# A helical minibinder against a GGDEF-like protein

The starting design was a 91-residue minibinder directed at a diguanylate cyclase (GGDEF)-like protein from Micromonosporaceae.

Target sequence: MRLLTAVALGILLGRLTSRPRIRRLTDNITATRALLRAAQHAGNHDSLTGLPNRSCAEQFYVQRAEIDRHPTVLALVDLDRFKTFNDTYGHHVGDTVIRTAADRLSTIAQEAYGFAARLSGDEFLLVLPAAEITAVTEALDHLTDPATLYTDDGEITVRLQASAGITVNDGTDLITFADMLHRADIALHHAKHRRGTCVTYEPRMRMPRNAERHGPRRRDQHPTA

Starting binder sequence: NDDEDDEMAEYIQDLLDRLQDLILEFSKLPPDDPEYNDKLDEAIDLMVEIKELLVEGIAKNKKKFEKYLARFHYLYFILSLIVEQKEEEKK

Modelled complex:
Amino acid sequence: MRLLTAVALGILLGRLTSRPRIRRLTDNITATRALLRAAQHAGNHDSLTGLPNRSCAEQFYVQRAEIDRHPTVLALVDLDRFKTFNDTYGHHVGDTVIRTAADRLSTIAQEAYGFAARLSGDEFLLVLPAAEITAVTEALDHLTDPATLYTDDGEITVRLQASAGITVNDGTDLITFADMLHRADIALHHAKHRRGTCVTYEPRMRMPRNAERHGPRRRDQHPTA
Amino acid sequence: NDDEDDEMAEYIQDLLDRLQDLILEFSKLPPDDPEYNDKLDEAIDLMVEIKELLVEGIAKNKKKFEKYLARFHYLYFILSLIVEQKEEEKK
């Protein structure tokens, strides 16, 4: 149902006199988590973490930035040294690392009225209103909080670390989700040289040929990303 | 002026809080519940009202109303995901 235009517009007067502000702060975070949980289904979320998947994040970006032209930030986040955790402690500990990262990234994204999504493995995506660009740094800082992992040899405490590539659409031009992701990937490549950092995409940035994510060179296919 | 904008922003915030609660209530209804369509219509009617106020607010003071617009888009998108899931369950 399109639900266009039932022209009912006249409730303004009854609402101006209430005491409106006290109830909302303490319930909002709990309600936002409940709403995200209620929206989950197999086609729109990652089963390991419960985060939105790439398709869901793309839908949000398309609605916000391509259709409504609102300024939007996209950040591609990659956990530093995740393969080392898997190789050292096994896949079950690696899954715990992924769930911990997902929860921490999602908390910050939800507070910014954006989405954290899991793309694959140890890669995550933040799609945020551009006014909330500092939430990317806050999310990376939150990842470094101590995390307890339970290994075959007992309990360990670690601090996760991640690198991020950031792309900004300021709302003046149409930039597709694929282009935003590609730019974020370029910026992420530069961020990985320093580990634990954010780099914002700039038009002069280039991806070296041997750092391309799609593997060895073949006939020209236009990359996805 | 500024006082009118503050009152309007506070009213929009109250409506957004109500919309959030309404979406959560709707999310708990099975798709064959007799109140399903009425609750969805109630949420949609509220969203129309909020959108009209936000259009006016953004035109008057974009910076003040931008965060409420961001919250509105977030809630709208969440509802659309919930509806999509429930309609798939109906078969």

The binder's third helix made most of the contacts, laying Tyr74, Phe77, Ile78, Leu81 and Ile82 across a largely nonpolar surface that included the target's Leu35, Ala39, Phe60 and Phe115. Its first helix ran alongside, with Gln20 hydrogen-bonded to the target's Asn28.

All structures and changes in binding described here were computed, and none was checked by experiment. Each mutant was compared with the baseline, the best design up to that point.

## Along the third helix

The first mutant put asparagine in place of the binder's Ala70, which rested on the target's Pro129. This was predicted to improve binding, and it became the baseline. In a shifted pose, Asn70 kept the proline contact and hydrogen-bonded to the target's Arg64. The amide probably helped by reaching a polar partner that a methyl group could not use.

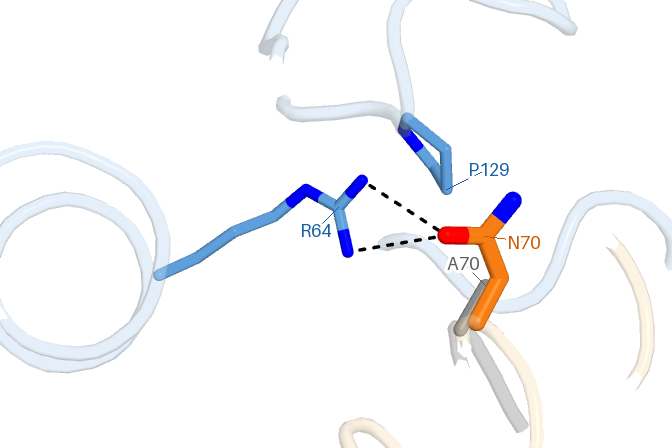
Asparagine in place of Ala70 beside the target's Arg64 and Pro129, with the old side chain gray, the new one orange and target residues blue. Here and below, any dashes link polar atoms that lie close in one sampled model; the text follows the consensus of the predictions, so the two can differ.

The next mutant combined asparagine in place of Asp17, lysine in place of Leu69 and aspartate in place of Tyr74. Asp17, on the first helix, formed a salt bridge with the target's Arg24, Leu69 grazed its His70, and Tyr74 lay against its Thr32, Tyr113, Gly114 and Phe115. The set was predicted to be severely damaging, and no reliable complex emerged. Exchanging a well-packed ring for a small charged group was a plausible cause, although the swaps could not be separated.

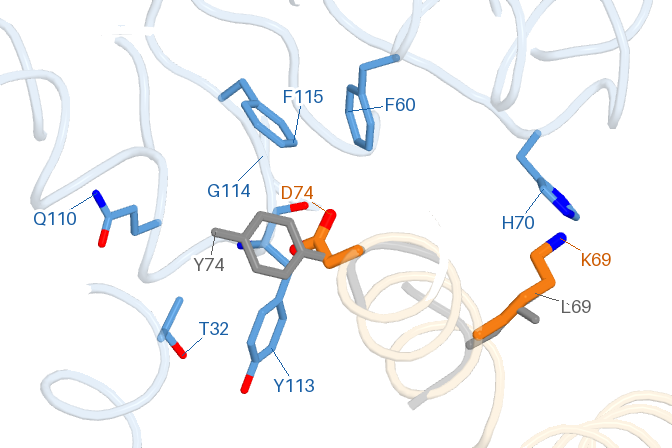
Aspartate in place of Tyr74 and lysine in place of Leu69, with the target's His70, Tyr113 and Phe115.

Farther along, lysine in place of Ile82 came with arginine in place of Gln85. The isoleucine covered the target's Ala38 and Ala39, and the glutamine met its His41. This mutant was predicted to bind far more weakly and could not be placed with confidence. Long, charged side chains may have been poorly accommodated against the alanines.

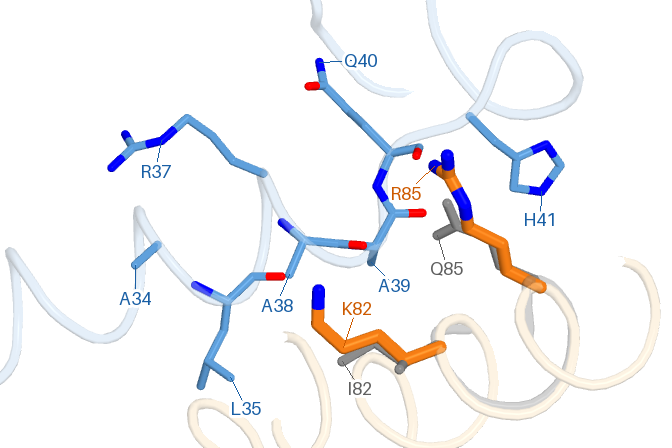
Lysine in place of Ile82 and arginine in place of Gln85, near the target's Ala38, Ala39 and His41.

## The periphery and the Tyr113 edge

Glutamate in place of Asp3 altered a first-helix position with no lasting target contact. The swap was predicted to be tolerated, without gain, and was not kept. The pose moved, but Glu3 also stayed clear of the target, which likely explained the indifference.

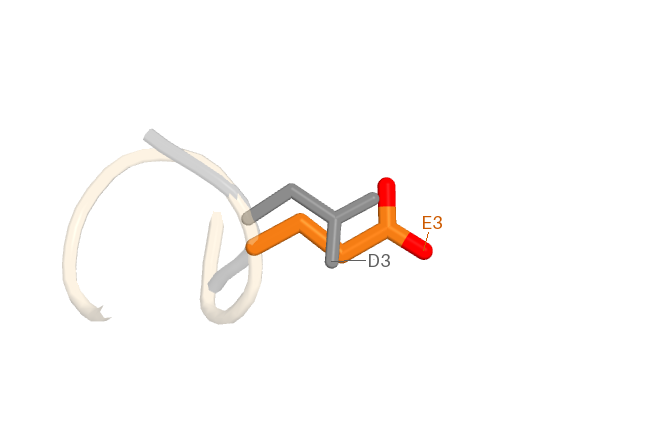
Glutamate in place of Asp3, with no target residue near enough to draw.

Leucine in place of Gln13, leucine in place of Ile58 and arginine in place of Lys67 were made together. Only Gln13 had a steady partner, the target's Arg24. The combination was predicted to be advantageous, and all three swaps entered the baseline. With the pose adjusted, Arg67 formed a salt bridge with the target's Glu132, hydrogen-bonded to its Glu111 backbone and lay on its Tyr113. Neither leucine held a contact, so the arginine was the likeliest contributor, though it was never tested alone.

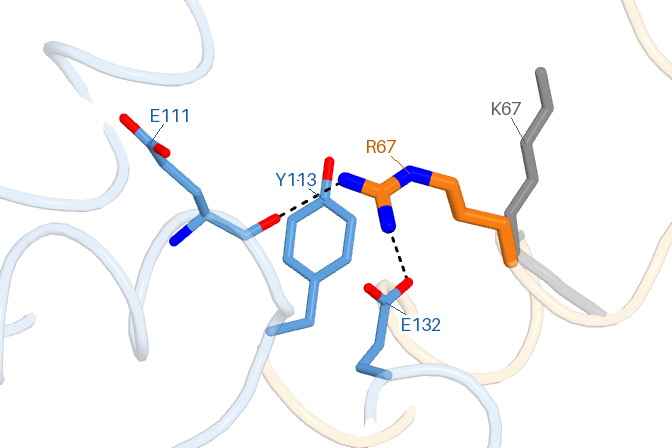
Arginine in place of Lys67, with the target's Glu111, Tyr113 and Glu132.

## The nonpolar centre and outlying positions

Another mutant carried aspartate in place of Glu10, glycine in place of Glu56 and tryptophan in place of Ile78. Neither glutamate engaged the target, whereas Ile78 nestled against its Leu36 and Phe115. Binding was predicted to be greatly impaired, with no dependable pose. Tryptophan may have overfilled the space, or glycine may have loosened the second helix.

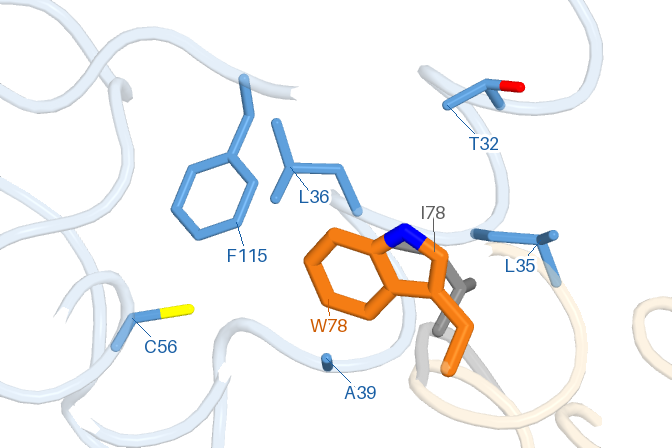
Tryptophan in place of Ile78, among the target's Leu35, Leu36 and Phe115.

Aspartate in place of Glu52 shortened a second-helix side chain that had no steady target partner. The swap was predicted to be highly damaging, and the complex lost any well-defined arrangement. The contacts offered no explanation, although aspartate generally favors helices less than glutamate does.

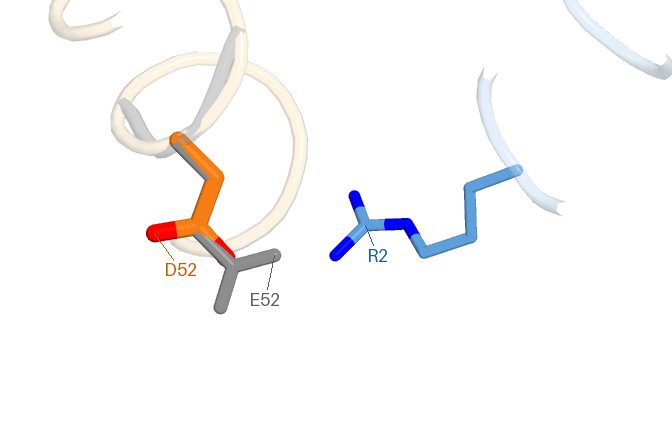
Aspartate in place of Glu52, shown with the target's Arg2.

Alanine in place of Asp14 removed a first-helix charge that also lacked a regular partner. It was predicted to leave binding about the same, so the baseline stood. In a shifted pose, Ala14 met the target's Arg23 and the binder's Gln20 met its Leu35, contacts that apparently added little.

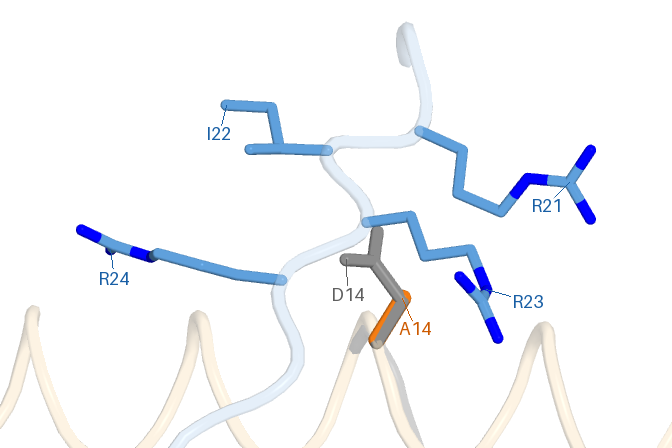
Alanine in place of Asp14, beside the target's Arg23 and Arg24.

Tyrosine in place of Phe77 added a hydroxyl to a ring enclosed by the target's Cys56, Gln59, Phe60 and Phe115. The mutant was predicted to bind much more weakly and gave no credible pose. The pocket probably lacked either room or a hydrogen-bond partner for the hydroxyl.

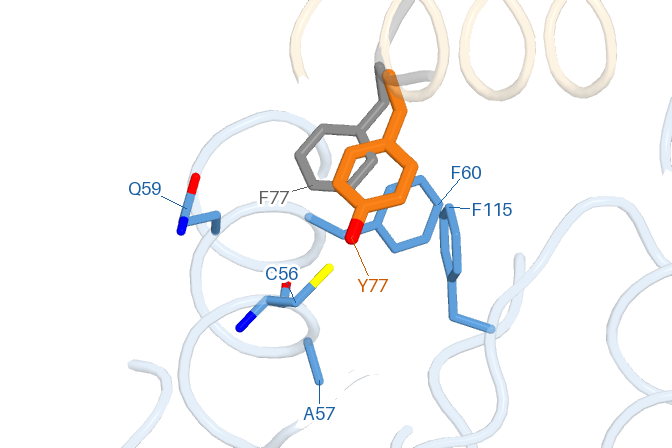
Tyrosine in place of Phe77, with the target's Cys56, Gln59, Phe60 and Phe115.

## The loops at His70 and His41

Tryptophan in place of Tyr11 was paired with tyrosine in place of His73. Tyr11 had no stable target contact, while His73 leaned on the target's His70. The pair was predicted to impair binding and was dropped. The pose shifted, Trp11 remained unengaged, and Tyr73 hydrogen-bonded to the target's Asp68 and His70. These bonds did not explain the loss, and they showed that added contacts need not improve a design.

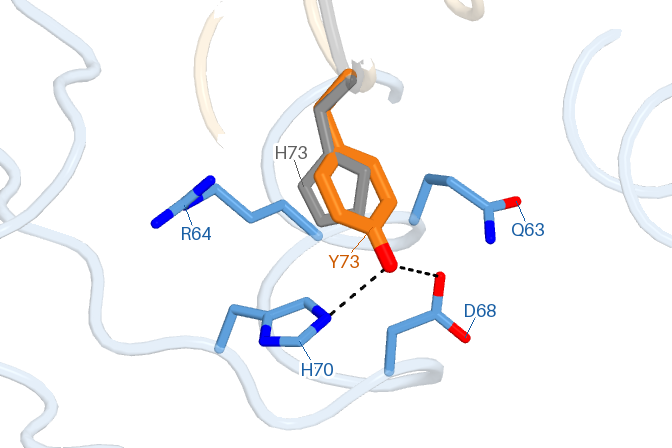
Tyrosine in place of His73, near the target's Asp68 and His70.

Methionine in place of Ile23 accompanied asparagine in place of Gln85. Ile23 sat on the target's Leu35, and Gln85 by then only brushed its Ala39, Gln40 and His41. This mutant was predicted to bind more tightly and became the baseline. As the binder resettled, Met23 kept the leucine contact, while Asn85 hydrogen-bonded to the backbone of the target's Ala38, Ala39 and Gln40 and rested on His41. The shorter amide seemed suited to capping the end of that target helix, though methionine may have shared the credit.

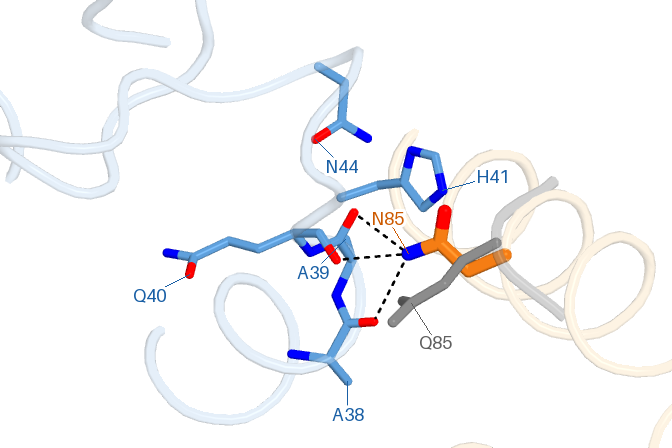
Asparagine in place of Gln85, with the target's Ala38, Ala39, Gln40 and His41.

## Around Tyr113 and Phe115

Threonine in place of Leu58, alanine in place of Asn70 and methionine in place of Arg71 came next. Leu58 made no steady target contact. Asn70 bonded to the target's Arg64 and touched its Pro129, and both Asn70 and Arg71 met its Tyr113. The set was predicted to be damaging and was not retained. Ala70 kept only the tyrosine contact, while Met71 touched Tyr113 and the target's Asn28. The binder's Gln20 traded its bond to Asn28 for one to Thr32, and Ile78 left the target's Leu36 and Phe115. Undoing the earlier gain at position 70 probably contributed.

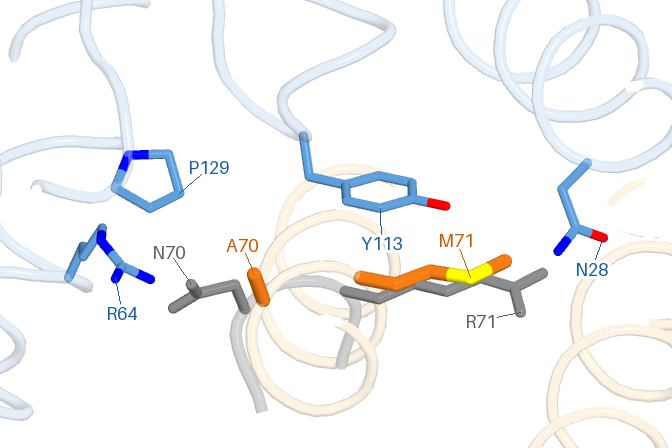
Alanine in place of Asn70 and methionine in place of Arg71, with the target's Asn28, Arg64, Tyr113 and Pro129.

Glutamine in place of Arg71, the residue lying on the target's Tyr113, was then tried alone. It was predicted to impair binding sharply. Gln71 still touched the tyrosine, but the pose shifted. The binder's Gln20 lost its bond to Asn28, Ile82 left Ala38, and Asn85 lost its bond to the Ala39 backbone. Arginine's length or charge may have held the whole binder in register.

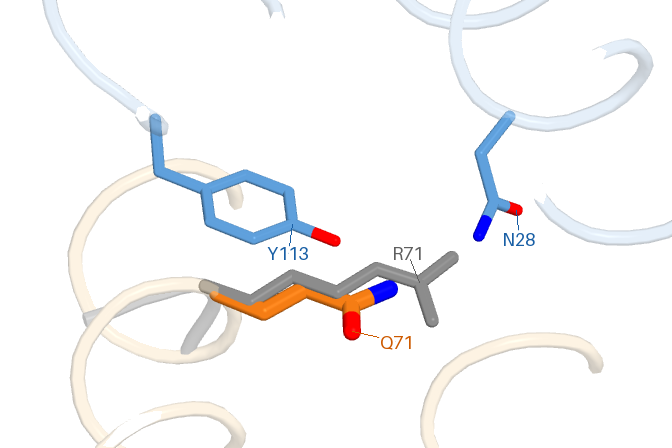
Glutamine in place of Arg71, with the target's Asn28 and Tyr113.

Tyrosine in place of Phe77 recurred on the newer baseline, where the ring still sat among the target's Cys56, Gln59, Phe60 and Phe115. It was again predicted to be strongly damaging, without a trustworthy pose, reinforcing the inference that this pocket disfavored a hydroxyl.

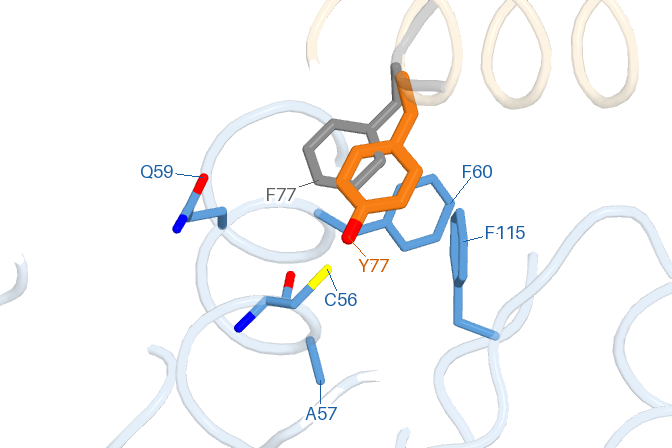
Tyrosine in place of Phe77, surrounded by the target's Cys56, Gln59, Phe60 and Phe115.

Serine in place of Tyr74 was combined with methionine in place of Ile78. The tyrosine spanned the target's Thr32, Tyr113, Gly114 and Phe115, and the isoleucine met its Leu35, Leu36 and Phe115. Far weaker binding was predicted, and no convincing complex formed. Like aspartate earlier, serine probably left the ring's space unfilled, although neither swap at position 74 was isolated.

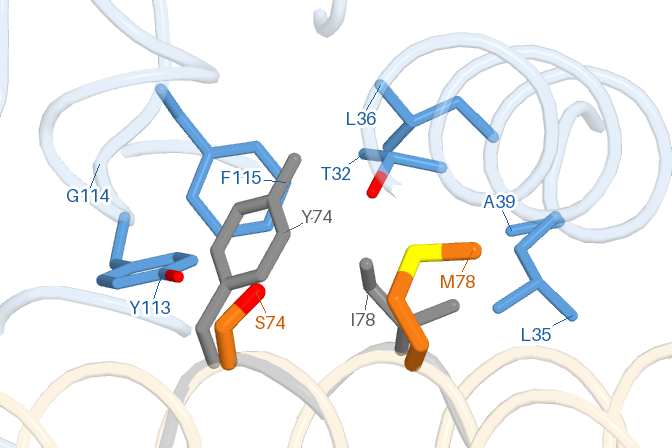
Serine in place of Tyr74 and methionine in place of Ile78, with the target's Leu35, Leu36, Tyr113 and Phe115.

## The rim at Gln63

Arginine in place of Tyr76 changed a third-helix residue that only skimmed the target's Gln63. The swap was predicted to be advantageous and was kept. Arg76 lay along Gln63 and formed a salt bridge with the target's Asp68, so the gain probably came from pairing with a charge at the rim.

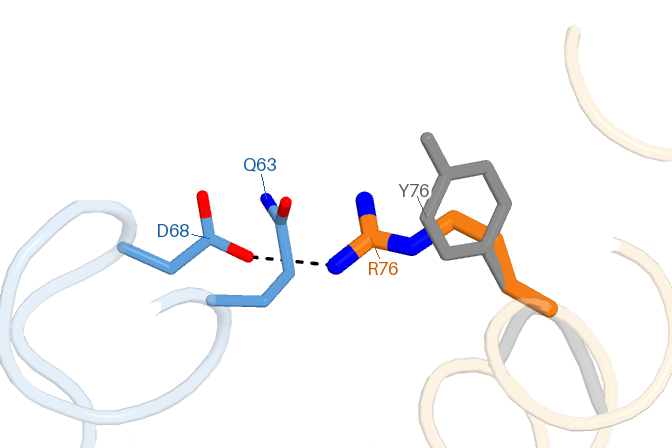
Arginine in place of Tyr76, with the target's Gln63 and Asp68.

## The assembled interface

That mutant was the best design overall, carrying Leu13, Met23, Leu58, Arg67, Asn70, Arg76 and Asn85. Its interface was modelled with confidence, and it was predicted to bind far more tightly than the starting design.

Final binder sequence: NDDEDDEMAEYILDLLDRLQDLMLEFSKLPPDDPEYNDKLDEAIDLMVEIKELLVEGLAKNKKKFERYLNRFHYLRFILSLIVENKEEEKK

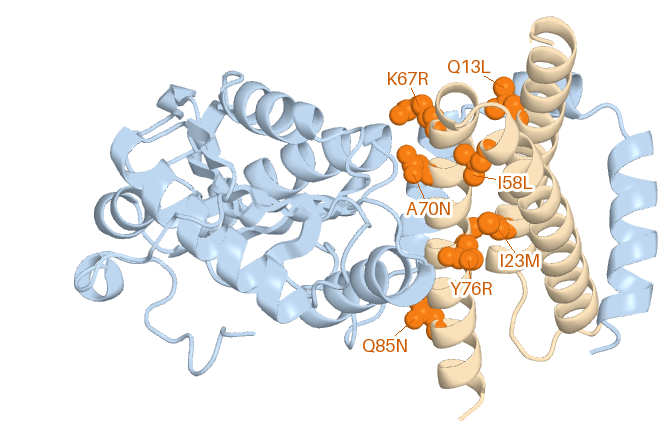
The final complex, with the target pale blue, the binder pale orange and side chains that differ from the start as orange spheres.

The predictions favored preserving the binder's central packing around the target's Leu35 and Phe115: a large ring at position 74, phenylalanine at 77, and aliphatic side chains at 78, 81 and 82. From the first helix, Met23 and Leu24 covered Leu35, and Gln20 bonded to Asn28.

Around that centre, they favored polar side chains matched to target partners: arginine at 67 for Glu132, at 71 for Tyr113 and at 76 for Asp68, and asparagine at 70 for Arg64 and at 85 for the backbone near Ala39.

The clearest swaps to avoid were tyrosine at 77, glutamine at 71 and, for reasons the interface did not reveal, aspartate at 52. Small polar residues at 74, tryptophan or methionine at 78, and positive charges at 82 and 85 were also disfavored, though only in combination with other swaps.